User: Which surface does this nanobody cover on its target, a response regulatory domain-containing protein from an unclassified Bosea?

Target: MSSLVVLVVEDDAMIRMDVVSMIEDAGIEVVEASNADEAILLLESRPEITVVFTDIEMPGSMNGLKLAFAVRDRWPPVTIIIASGRIRPQPDEMPTDVTFLRKPYSEASVMEAVRRAA

Starting nanobody: QVQLVESGGGLVQTGDSLRLSCAASGRTSSIRGMGWFRQAPGKERELVAAITSSGSSTYYADFAKGRFTISRDNAKNMLYLRMSSLKPEDTAVYYCAAKVRGSYFGDEEYWDYWGQGTQVTVSS

Expert: It covers mainly one helix, from A13 to D25, where methionines lie among acidic residues, and reaches E32 on a strand and E107 on another helix. The binder's A50, T52, Y59 and F105 gather around target M17. Numbering is sequential along each chain. All structures and binding changes here are computed predictions, with no laboratory measurement behind them.

User: What does the binder replacement T58I do?

Expert: The design ranks about level with the start, which remains the running best. Threonine and isoleucine alike only graze target M17 from this CDR2 position.

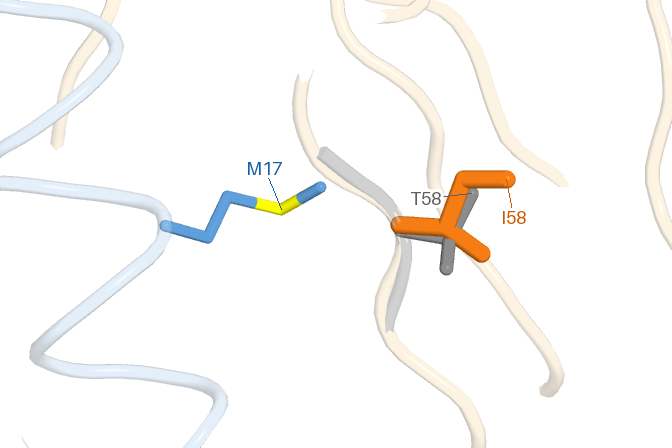
T58I beside target M17, with the old side chain gray, the new one orange and target residues blue. Dashes in these pictures mark polar contacts in a single prediction; the description keeps to bonds found in a majority of the models.

User: What about S103P in CDR3?

Expert: The modelled interaction gets stronger, making this the running best. Serine rests against target M22, while proline contacts both M22 and D18. Binder R32 gains a salt bridge to E107, although G102 loses backbone hydrogen bonds to S21 and D25, and Y59 its packing against M17. The ring may help by stiffening the loop and adding nonpolar contact.

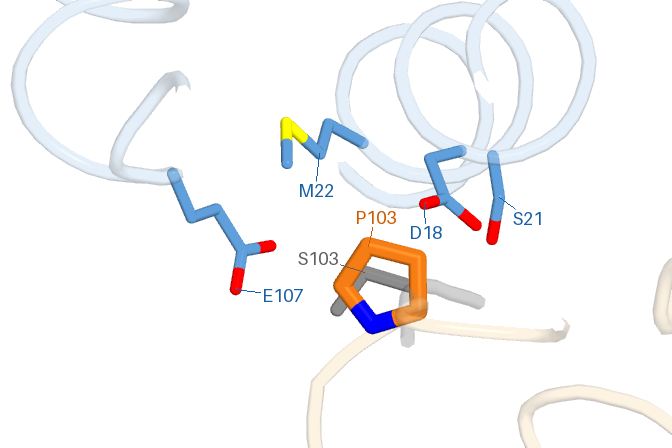
S103P with target D18, S21, M22 and E107.

User: And R32K with F105M?

Expert: This design badly underperforms the running best in silico. In CDR1, lysine trades arginine's salt bridges to target D25 and E107 for a backbone hydrogen bond to S21. In CDR3, methionine gives up phenylalanine's packing on M17 and S21 and its backbone bond to D18, meeting target P104 instead. Either replacement could be responsible.

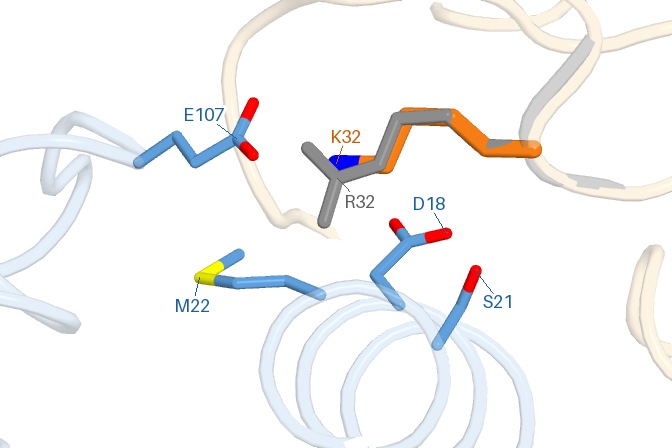
R32K with target D18, S21, M22 and E107, the old binder overlaid on the new pose.

User: How does Y59G with P103L fare?

Expert: It ranks far lower. Glycine removes the CDR2 aromatic ring that covers target A13 and M14, while leucine keeps proline's contact with M22 but loses D18. Less nonpolar cover and a looser loop are both plausible causes.

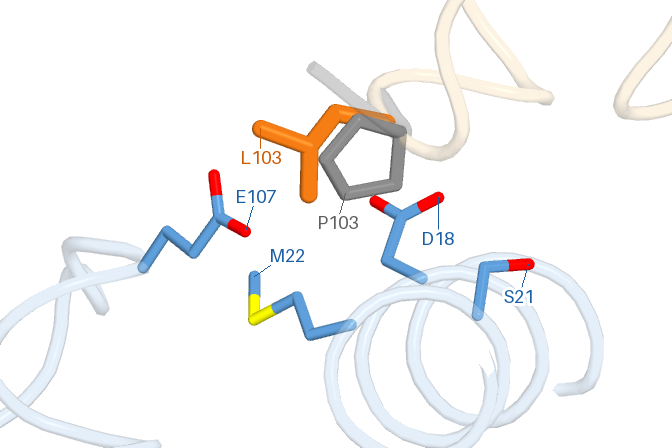
P103L with target D18, S21, M22 and E107.

User: What happens with S53G?

Expert: The ranking holds about steady, so serine stays. It only brushes target D25, and glycine makes no lasting contact. Elsewhere, binder Y59 regains M17 and R32 loses its bridge to E107.

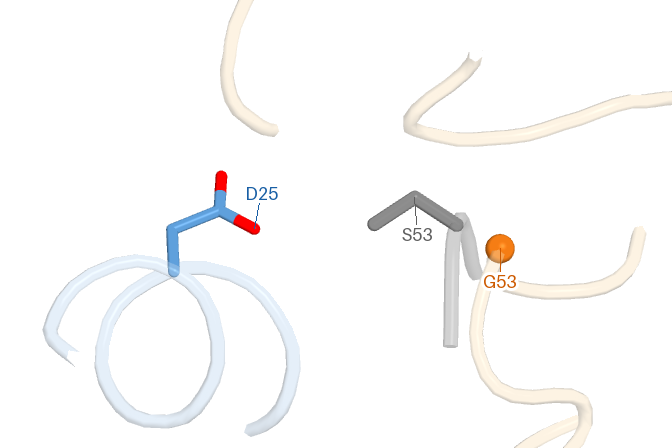
S53G beside target D25.

User: And I51L with P103N?

Expert: The modelled interface deteriorates sharply. Either residue at binder position 51 hardly reaches target M17. Asparagine retains M22 but loses proline's packing against D18, and R32 parts from E107, though G102 recovers hydrogen bonds to M22 and D25. Losing proline may be the cost, but I51L could also disturb the binder's own packing.

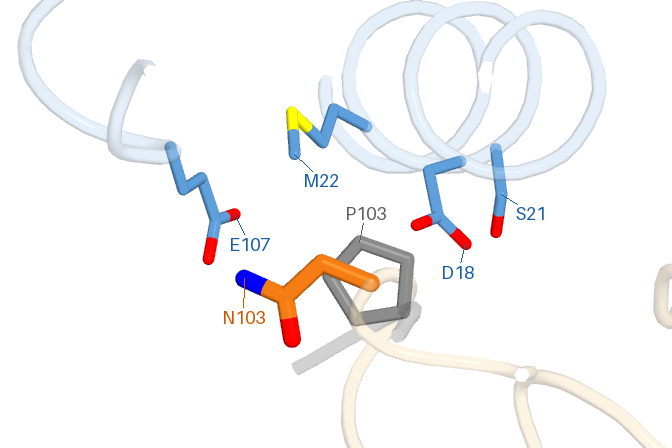
P103N with target D18, S21, M22 and E107.

User: What does F105V do alone?

Expert: The modelled interaction gets much weaker. Valine merely skims target M14, abandoning phenylalanine's contacts with M17, S21 and D18. Binder Y104 moves against M17 and D18, while P103 loses D18 and M22. The large ring probably both covers the helix and positions the surrounding loop.

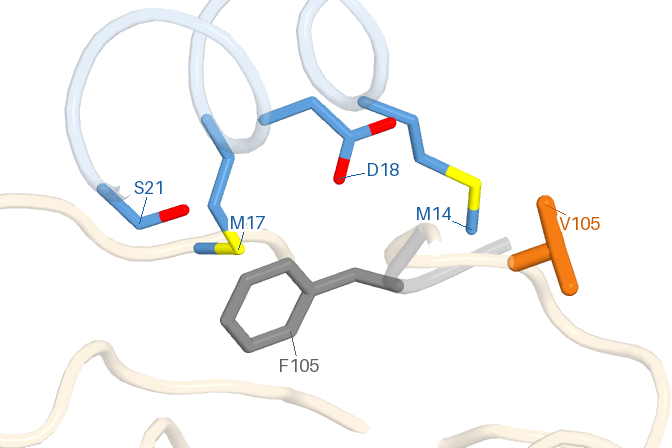
F105V with target M14, M17, D18 and S21.

User: How about S57W in CDR2?

Expert: It ranks far below the running best. Serine hydrogen-bonds to target E32, but tryptophan yields no reliable pose from which to read contacts. Its bulk may not fit here.

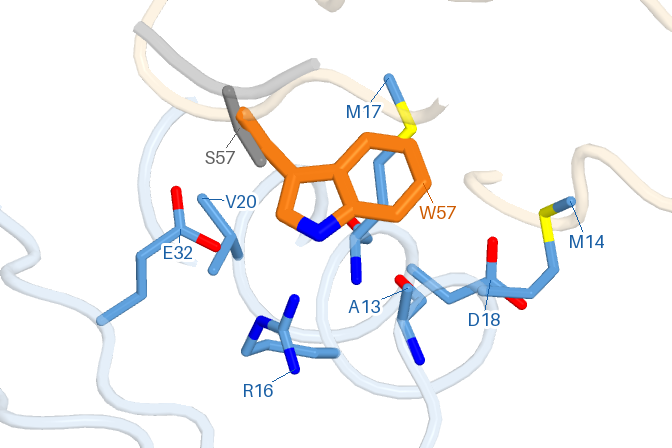
S57W overlaid on the earlier pose, with target A13, M14, R16, M17, D18, V20 and E32.

User: And P103H with F105L?

Expert: The pair underperforms heavily in silico. The binder shifts, leaving histidine away from proline's partners D18 and M22 and just within reach of target E107. Leucine leaves M17 and S21 for D18, M22 and target Y105, while binder R32 loses its bridge to D25. These new contacts apparently cannot substitute for the old arrangement.

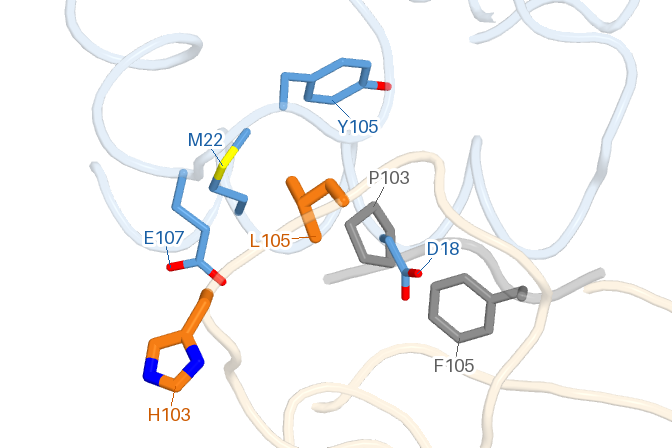
P103H and F105L with target D18, M22, Y105 and E107, the old binder overlaid on the new pose.

User: What about S54R with F105V?

Expert: The modelled interface deteriorates greatly. In CDR2, arginine lies against target E24 in place of serine's hydrogen bond. Valine again only grazes M14, and binder P103 loses D18 and M22. Since F105V alone causes a large drop, this says little about arginine.

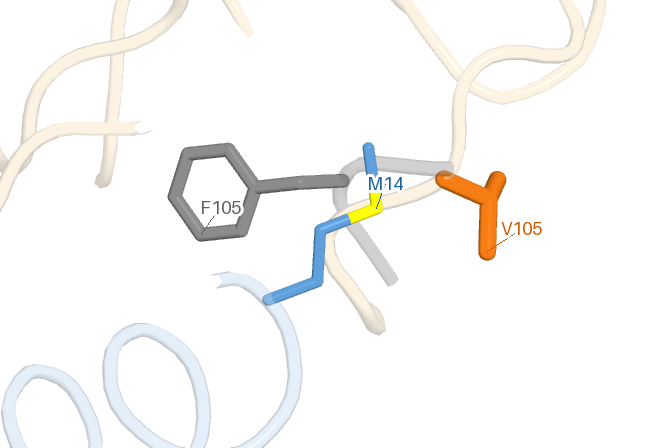
F105V beside target M14, the old binder overlaid on the new pose.

User: And S54R with T58I?

Expert: This design outperforms the running best in silico and takes its place, carrying both replacements forward. Where serine hydrogen-bonds to target E24, arginine bonds to it through the backbone and packs against E24 and G27. Binder T52 and S53 also gain hydrogen bonds to E24, while I58 only brushes M17 and E32. T58I alone makes little difference, which points toward arginine, whose length and charge may suit this acidic edge, but S54R is never tested alone.

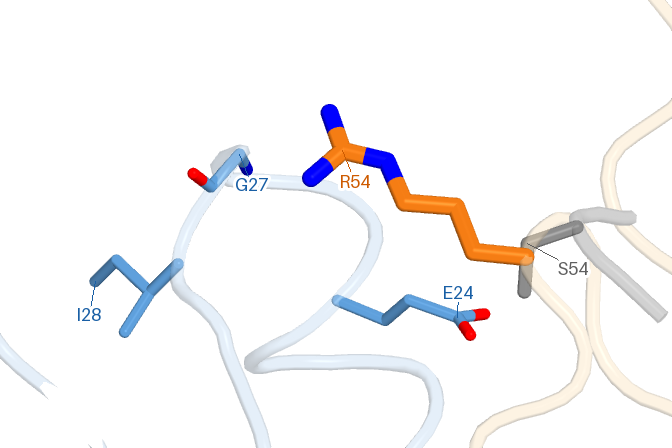
S54R with target E24, G27 and I28.

User: What does F105H do?

Expert: The modelled interaction becomes far weaker. Histidine loses phenylalanine's hold on target M17, S21 and D18 and scarcely reaches target P104. The pose shifts, and binder T52 lets go of S21 and E24. A smaller, more polar ring seems a poor substitute against methionine.

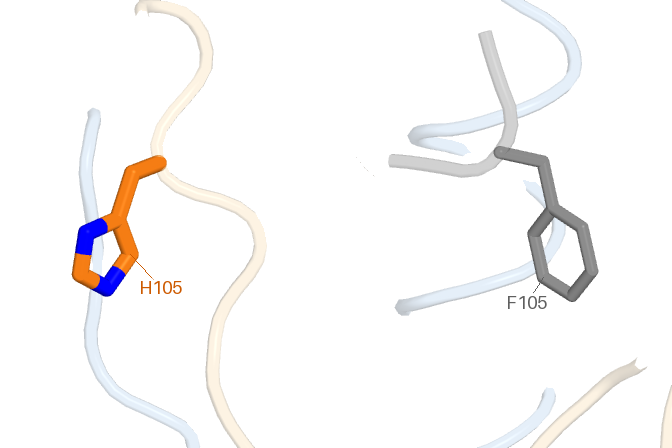
F105H, the old binder overlaid on the new pose, with no target residue close enough to draw.

User: How does S57G fare?

Expert: The modelled interface improves, and this becomes the running best. Serine packs against target M17 and V20 and hydrogen-bonds to E32, whereas glycine only skims these and E24. Binder A50 also loses M17, so those changes do not explain the gain. Glycine may let CDR2 settle closer, and a cramped site would also fit the tryptophan result.

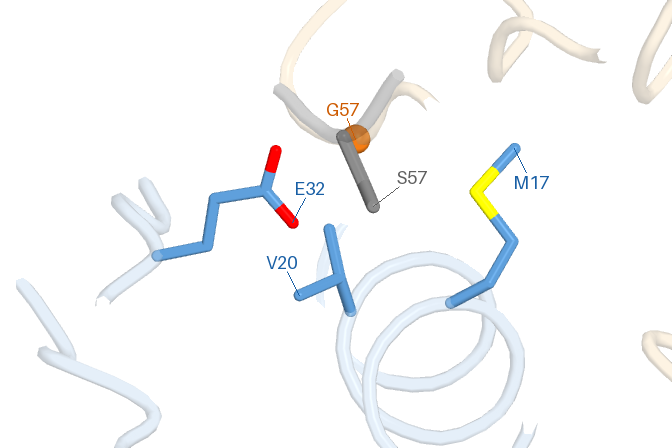
S57G with target M17, V20 and E32.

User: And S29F in CDR1?

Expert: The ranking is essentially unchanged, and the running best stands. Neither serine nor phenylalanine makes sustained contact with the target.

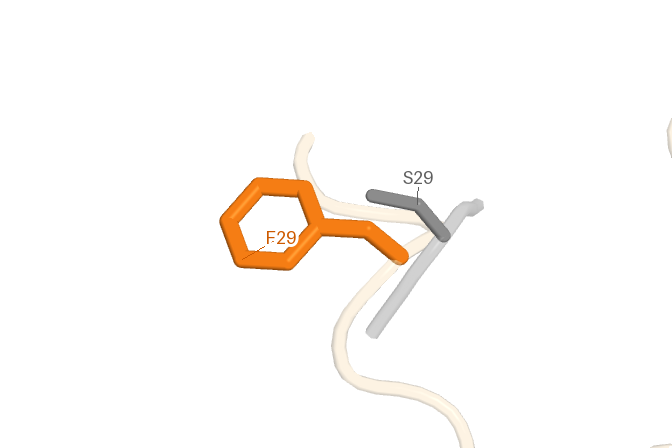
S29F, with no target residue close enough to draw.

User: What about E108I in CDR3?

Expert: It performs about the same in silico and is not kept. Neither residue consistently touches the target, which probably explains why removing the charge matters little.

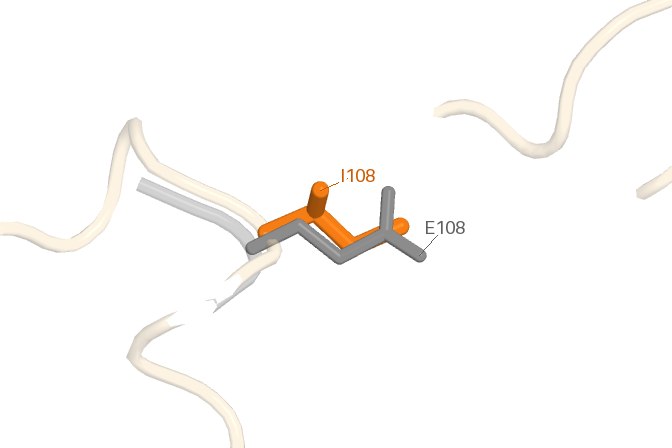
E108I, with no target residue close enough to draw.

User: Which design is best overall?

Expert: The one carrying S54R, S57G, T58I and S103P. It ranks far higher than the start, with a confidently predicted interface.

Final nanobody: QVQLVESGGGLVQTGDSLRLSCAASGRTSSIRGMGWFRQAPGKERELVAAITSRGSGIYYADFAKGRFTISRDNAKNMLYLRMSSLKPEDTAVYYCAAKVRGPYFGDEEYWDYWGQGTQVTVSS

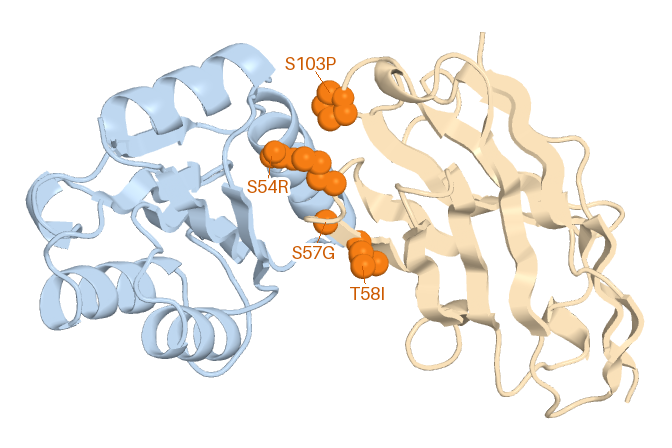
The final complex, with the target pale blue, the binder pale orange and side chains differing from the start as orange spheres.

User: What does this target want from a binder?

Expert: The predictions favor aromatic cover for its methionine-rich helix: binder F105 against target M17 and S21, and Y59 against A13, M14 and M17. Proline at binder position 103 fits against D18 and M22, with the backbones of Y104 and F105 bonding to D18.

The acidic rim suits hydrogen-bond donors and positive charge. Binder R32 pairs with target D25, and the stretch from T52 to S56, including R54, surrounds E24 with side-chain and backbone bonds. Glycine is preferred at binder position 57, beside the I58 backbone that bonds to target E32.

The predictions argue against bulk at position 57 and against smaller or more polar substitutes for F105. Designs that replace P103, R32 or Y59 also rank far lower, though always alongside another replacement. Hydrophobic side chains at binder positions 29 and 108, away from the interface, bring no predicted benefit.